Q: What is the target?

A: It is a Por secretion system C-terminal sorting domain-containing protein from Bacillota, possibly just one domain of it. The binder is a nanobody.

Q: Here is the target sequence: MITAFSELNKEPAVEVTVNGMKMDITATPVAGTSIKTIEVLKDGASLKKVNYKSSYSYTANSAGVYTVKVTSSNKDVTTKEVTIE

And here is the starting nanobody: EVQLVESGGGLVQPGGSLRLSCAASGFTISGYDMAWFRQAPGKEREFVAESTTDGDPHYGASVVGRFTMSRDDSKNTVYLQMNSLRAEDTAVYYCAADNPSISSEEYDYWGQGTLVTVSS

Where do they meet?

A: The site spans target strand residues K36, K49, N51, K69 and K75, and loop residues G32, T33, S34, Y52 and S73. Numbering is sequential along each chain, with no antibody scheme. All structures and binding effects here are computed predictions, not laboratory measurements.

At the start, binder D33, E50 and D98 form salt bridges with target K36, and D98 also pairs with K75. Binder E50, T52 and H58 lie against target Y52, S104 and Y107 meet K75, and framework residues E46 and F47 touch G32.

Q: The first step makes the edits D33→E in CDR1, E50→S in CDR2 and E105→L in CDR3. Does the nanobody bind better?

A: Yes, predicted binding rises greatly, making this the best design so far. The longer E33 keeps the salt bridge to target K36 and also reaches Y52, hydrogen bonding and packing with it. S50 gives up its predecessor's salt bridge but retains both kinds of contact with Y52. L105 only grazes K75, and binder F47 loses its packing on Y52. The edits share the credit.

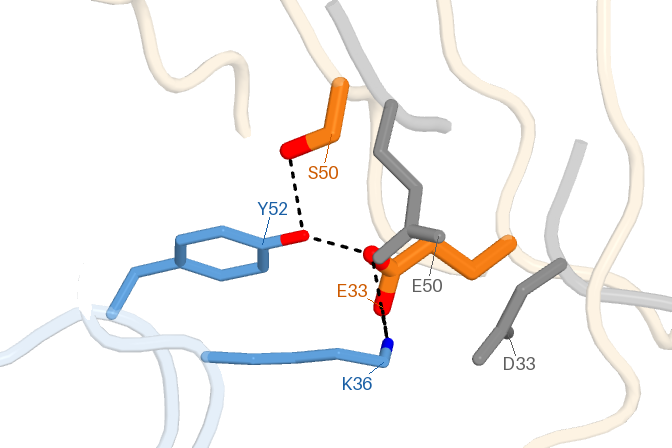
E50→S and D33→E near target K36 and Y52, with old side chains gray, new ones orange and target residues blue. Throughout, dashed lines are the polar contacts of just the one model drawn; the discussion ignores those that don't recur across predictions.

Q: How do S50→K, D98→Y and L105→F change binding?

A: They erode predicted binding severely, leaving no reliable pose. Replacing D98 in CDR3 removes the charge that pairs with target K36 and K75, while K50 may be repelled by K36. Either could contribute.

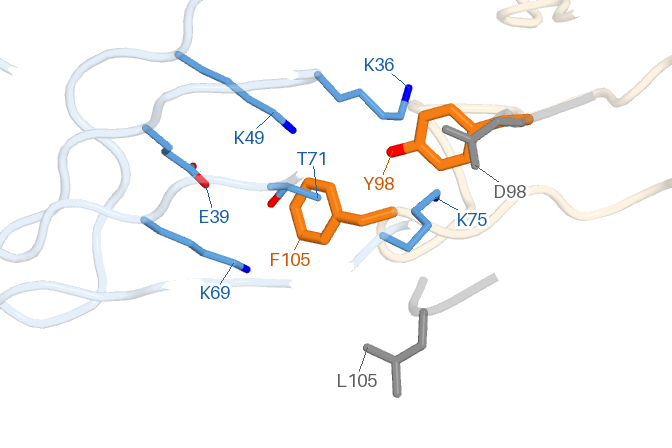
D98→Y and L105→F overlaid on the earlier pose, near target K36, K69 and K75.

Q: Does L105→K alone leave binding unchanged?

A: No, predicted binding goes up, and this becomes the best design so far. L105 skims target K75, and K105 only skims N74 and K75. Binder S103 gains a hydrogen bond to target K69, so the benefit may be indirect, through the placement of CDR3.

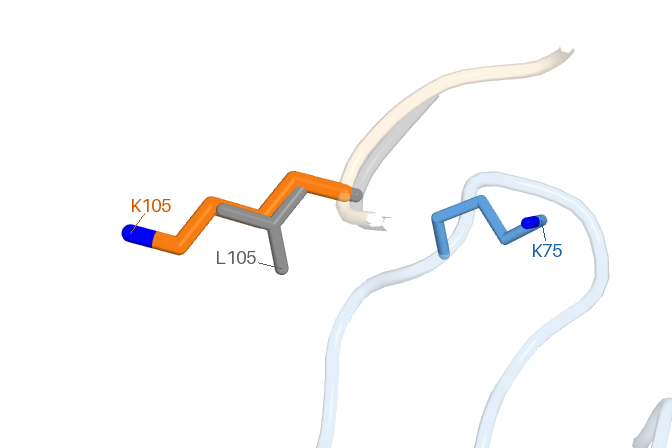
L105→K beside target K75.

Q: Are H58→F, E106→W and Y107→N expected to increase affinity?

A: No, a large decrease is expected, and the pose becomes uncertain. H58 in CDR2 normally rests on target Y52. In CDR3, E106 is peripheral, but Y107 lies against K75 and hydrogen bonds to the S73 backbone. The much shorter asparagine probably cannot do both.

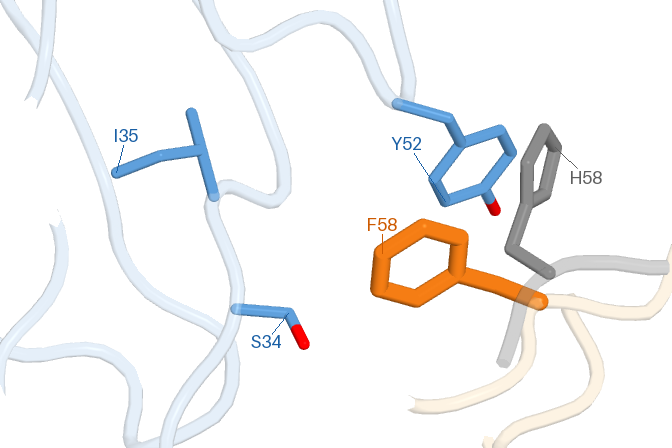
H58→F with target S34, I35 and Y52.

Q: Can E33→D, S50→E and T52→S be regarded as beneficial?

A: No, they are predicted to be detrimental. E50 regains its salt bridge to target K36, and binder S52 in CDR2 packs against target Y52 as threonine does, but D33 touches only K36. Binder H58 gains a hydrogen bond to S34, while Y107 loses its bond to S73. An added salt bridge evidently does not guarantee a better design.

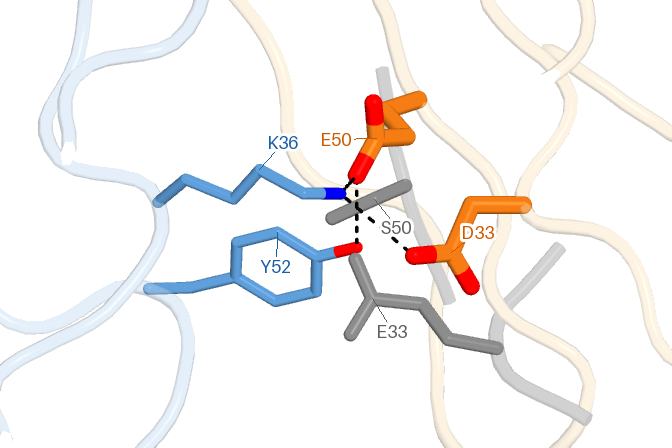
S50→E and E33→D beside target K36 and Y52.

Q: Is a variant with E33→F, T52→D and Y107→L worse than the best design so far?

A: Yes, far worse in the prediction, with no dependable pose. Phenylalanine cannot reproduce E33's salt bridge to target K36, and leucine lacks Y107's ring and hydroxyl. Aspartate also puts a charge where threonine rests on target Y52. Their separate costs are unknown.

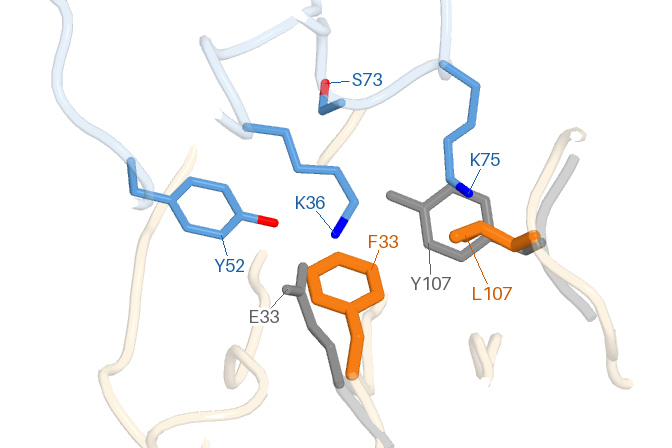
E33→F and Y107→L superposed on the earlier pose, with target K36, Y52, S73 and K75.

Q: Do T52→Y, D98→E and K105→Y improve binding?

A: No, modelled binding is much weaker and the placement is unresolved. Tyrosine at binder position 52 may crowd target Y52. E98 keeps its charge, but its extra length might fit poorly between target K36 and K75. Position 105 has little direct contact to lose.

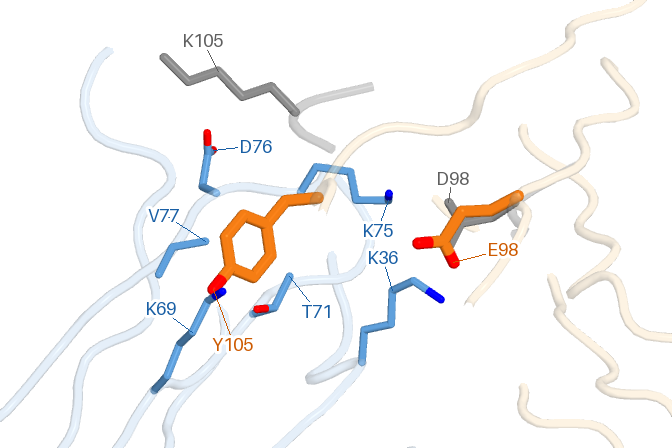
K105→Y and D98→E laid onto the earlier pose, near target K36, K69 and K75.

Q: What do E33→T, Y59→I and D98→E do?

A: They sharply erode predicted binding, and no convincing pose emerges. Binder Y59 in CDR2 only brushes target S34. The likelier cause is that both acidic partners of K36 change together, one becoming short and neutral and the other longer.

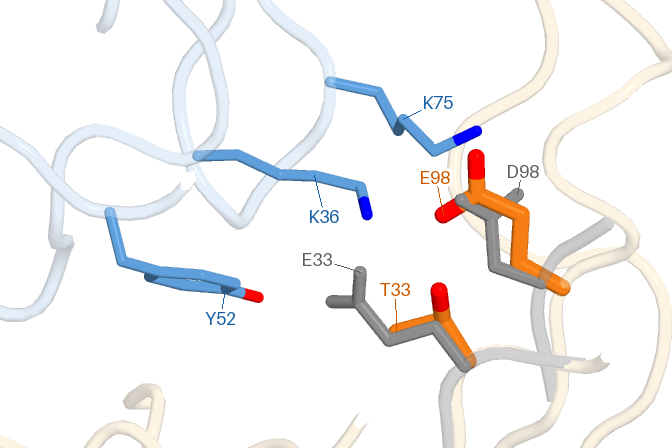
D98→E and E33→T overlaid on the earlier pose, with target K36, Y52 and K75.

Q: Does binding stay the same with E33→D alone?

A: No, predicted binding goes down. Aspartate keeps the salt bridge to target K36 but loses the hydrogen bond and packing with Y52. Binder E106 gains a backbone hydrogen bond to K75, while S103 loses its bond to K69. The charge is unchanged, so glutamate's extra methylene appears to matter for reach.

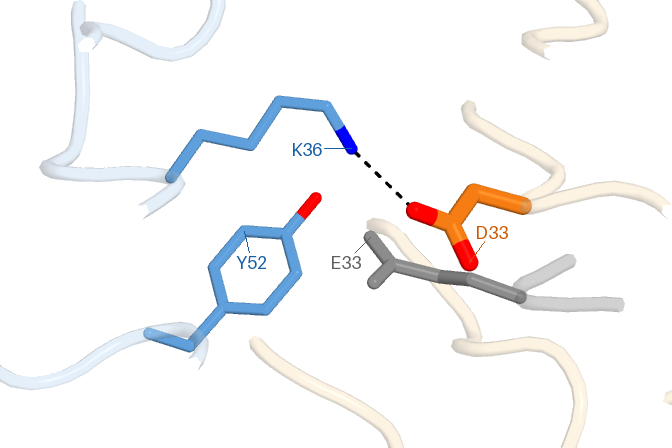
E33→D beside target K36 and Y52.

Q: Should S50→E alone raise affinity?

A: No, a large drop is expected. E50 adds a salt bridge to target K36 and keeps the hydrogen bond to Y52, but no longer packs against it. Binder E33 loses its Y52 contacts, and S103 its bond to K69. The two glutamates may compete for space, which would fit the milder loss when E50 comes with D33 and S52.

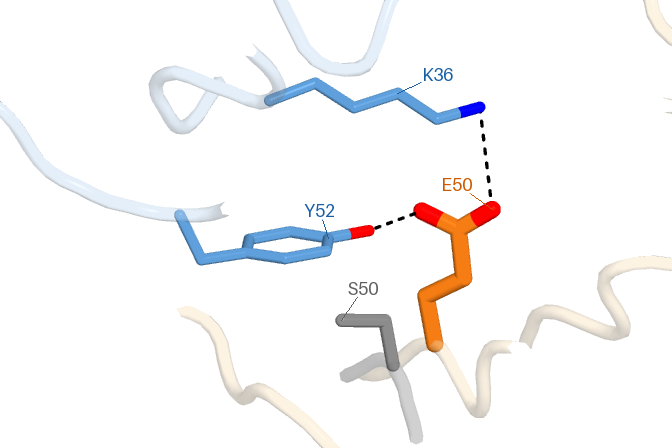
S50→E beside target K36 and Y52.

Q: Are S50→A, K105→L and E106→Q beneficial?

A: Yes, they are predicted to help, and they carry forward into the best design so far. A50 packs against target Y52 without serine's hydrogen bond, suggesting that bond is dispensable. L105 and Q106 touch K75 only lightly, like the residues they replace. The contacts don't explain the gain, and leucine's return cannot be credited, since lysine does better in the single-edit comparison.

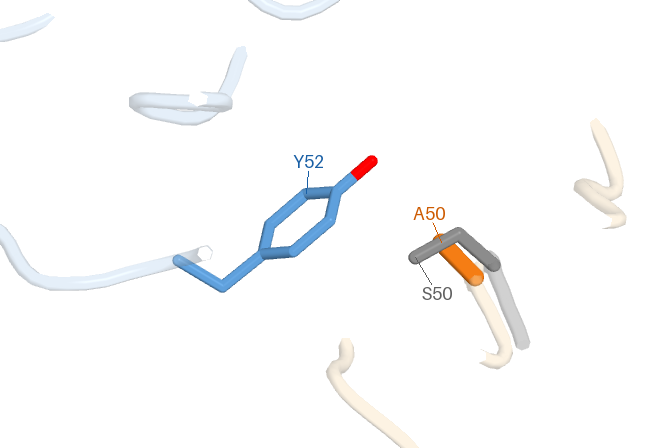
S50→A next to target Y52.

Q: Does a variant with Y59→R, S103→G and Y107→G bind worse?

A: Yes, it is predicted to be far worse, with no trustworthy pose. In the best design so far, Y59 and S103 only graze target S34 and K69. Glycine at 107, however, removes the ring that rests on K75, and the paired glycines may loosen CDR3.

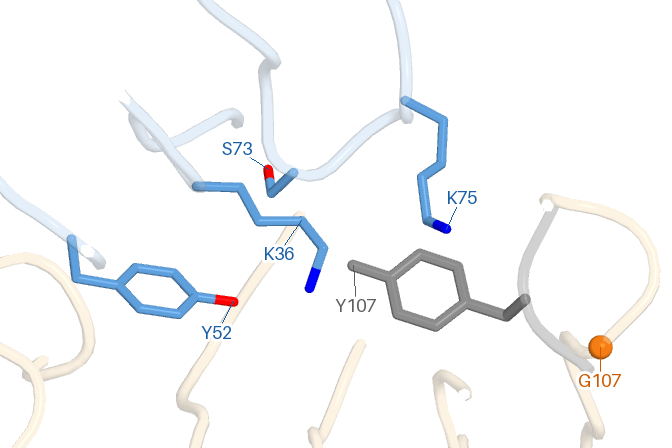
Y107→G superposed on the earlier pose, with target K36, Y52, S73 and K75.

Q: Do E33→K, D98→N and S104→R make it bind better?

A: No, computed binding falls steeply and the pose is uncertain. The acids that pair with target K36 and K75 are gone, and arginine replaces the CDR3 serine whose backbone bonds to K75. Positive charges now probably face target lysines.

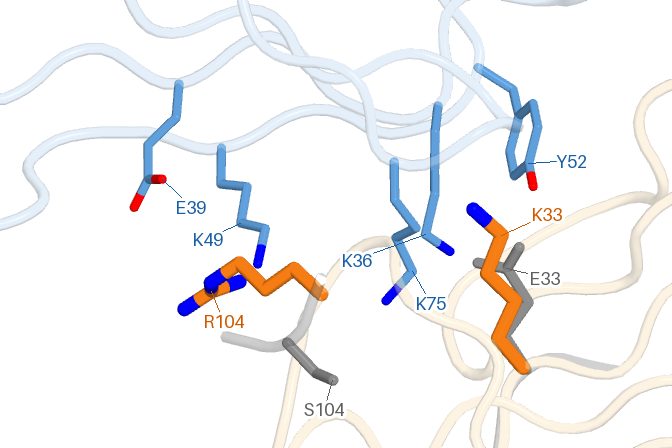
E33→K and S104→R laid onto the earlier pose, near target K36, K49, Y52 and K75.

Q: How do E33→D, T52→S and H58→F affect binding?

A: They weaken predicted binding greatly, leaving the placement in doubt. Each replaced residue touches target Y52, and binder T52 now also touches N51. Even conservative edits may add up when they surround the same ring.

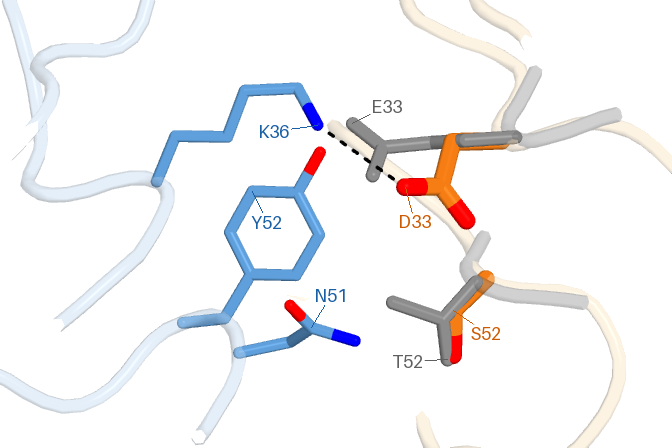
E33→D and T52→S with target K36, N51 and Y52.

Q: Does E33→D alone, now alongside A50, leave binding unchanged?

A: No, predicted binding drops a long way. D33 again holds target K36 but loses Y52, and a new backbone hydrogen bond from binder Q106 to K75 does not compensate. The loss may be larger here because A50, unlike serine, offers Y52 no hydrogen bond of its own.

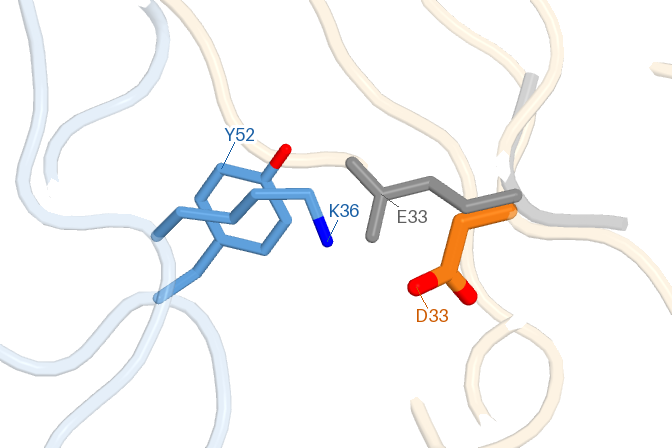
E33→D near target K36 and Y52.

Q: Is higher affinity expected from H58→R, S103→T and S104→Q?

A: No, much lower affinity is expected, without a reliable pose. Arginine replaces the compact ring resting on target Y52 and adds positive charge near a lysine-rich surface. Larger CDR3 side chains could also disturb the backbone bond between position 104 and target K75.

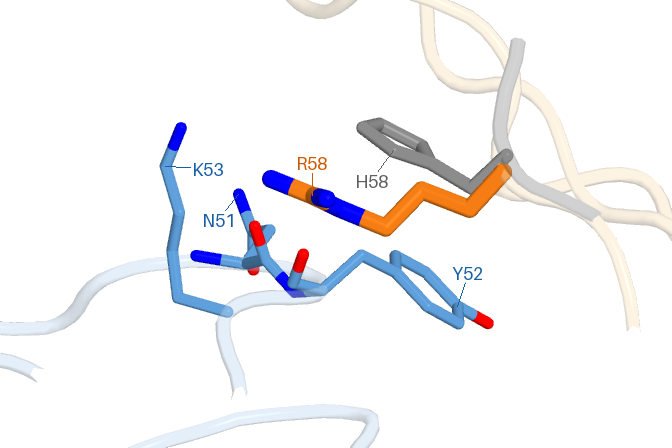
H58→R overlaid on the earlier pose, with target N51, Y52 and K53.

Q: Can D98→R, S104→G and Y107→F be considered helpful?

A: No, they are predicted to be very harmful, and no clear pose results. R98 reverses the charge facing target K36 and K75, a likely source of repulsion. F107 keeps a ring but lacks the hydroxyl to bond with S73, and G104 may make the loop more flexible.

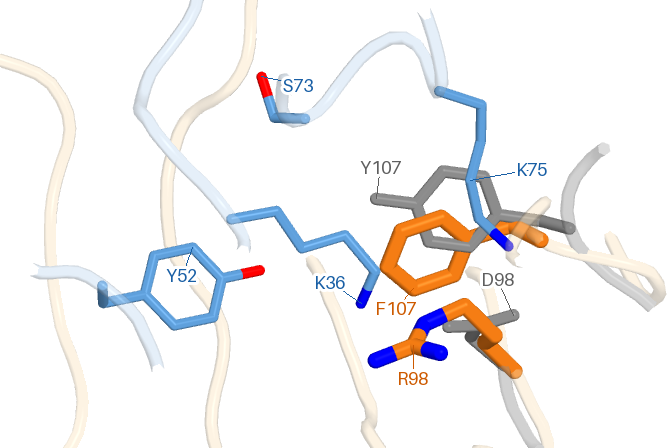
Y107→F and D98→R superposed on the earlier pose, with target K36, Y52, S73 and K75.

Q: Is a variant with S104→H, L105→F and Y107→W worse?

A: Yes, modelled binding is far worse and the pose is unreliable. All three replaced residues lie by target K75, where bulkier rings may crowd one another. Tryptophan also lacks the hydroxyl tyrosine can offer to S73.

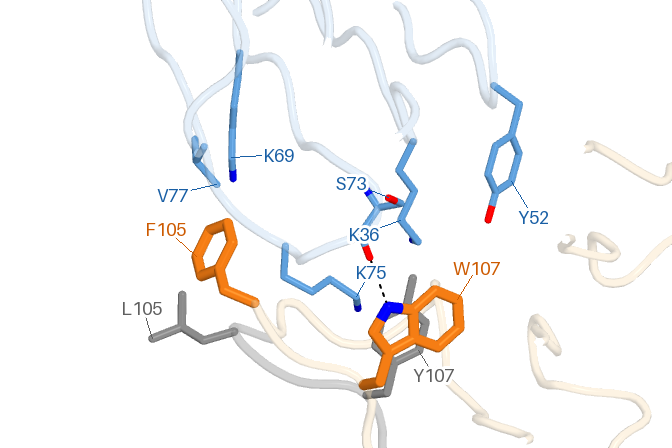
Y107→W and L105→F near target K69, S73 and K75.

Q: Do E33→T, H58→L and Y107→T give better binding?

A: No, predicted binding is much poorer, with no credible placement. T33 cannot form the salt bridge to target K36, and the rings resting on Y52 and K75 both disappear. Several supports go at once, so none can be blamed alone.

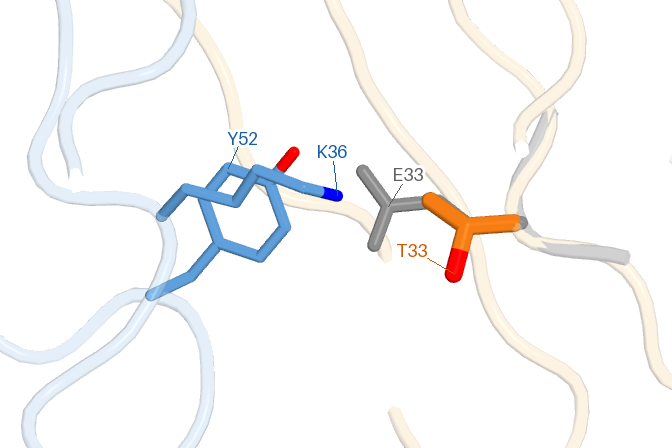
E33→T laid onto the earlier pose, with target K36 and Y52.

Q: Which design is best overall?

A: The one from the eleventh step, carrying D33→E, E50→A, E105→L and E106→Q relative to the start. It is predicted to bind far better than the starting nanobody, with moderate confidence in its interface.

Its sequence is: EVQLVESGGGLVQPGGSLRLSCAASGFTISGYEMAWFRQAPGKEREFVAASTTDGDPHYGASVVGRFTMSRDDSKNTVYLQMNSLRAEDTAVYYCAADNPSISSLQYDYWGQGTLVTVSS

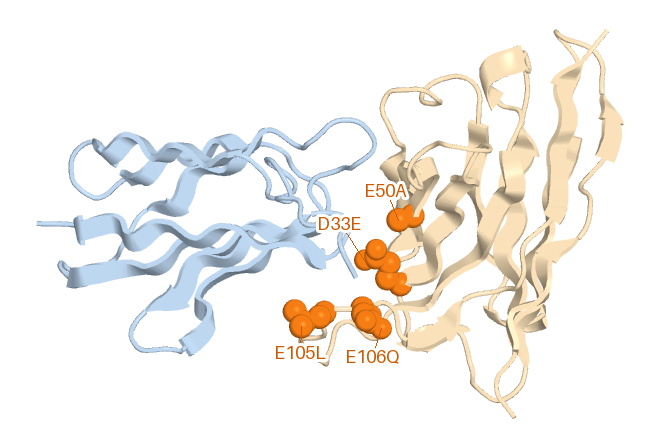
The final complex, with the target pale blue, the binder pale orange and side chains that differ from the start as orange spheres.

Q: What does this target want from a binder?

A: The predictions favor well-placed acids against its lysines and close packing around its Y52. The clearest preference is glutamate at binder position 33, long enough to reach both target K36 and Y52. Beside it, position 50 does best small and neutral, as alanine or serine.

The best design also keeps D98 bridging target K36 and K75, T52 and H58 against target Y52, the S104 backbone bonded to K75, and Y107 touching K75 and S73. Variants that alter these all fare worse, though always with other edits present. Framework residues E46 and F47 hold the target's G32 loop and are untested. Positions 105 and 106 are peripheral and accept some variation.

The predictions argue against shortening E33 or placing a second glutamate beside it at 50. Less directly, they disfavor positive charge at 33, 50 or 98, losing Y107, and crowding CDR3 with large rings.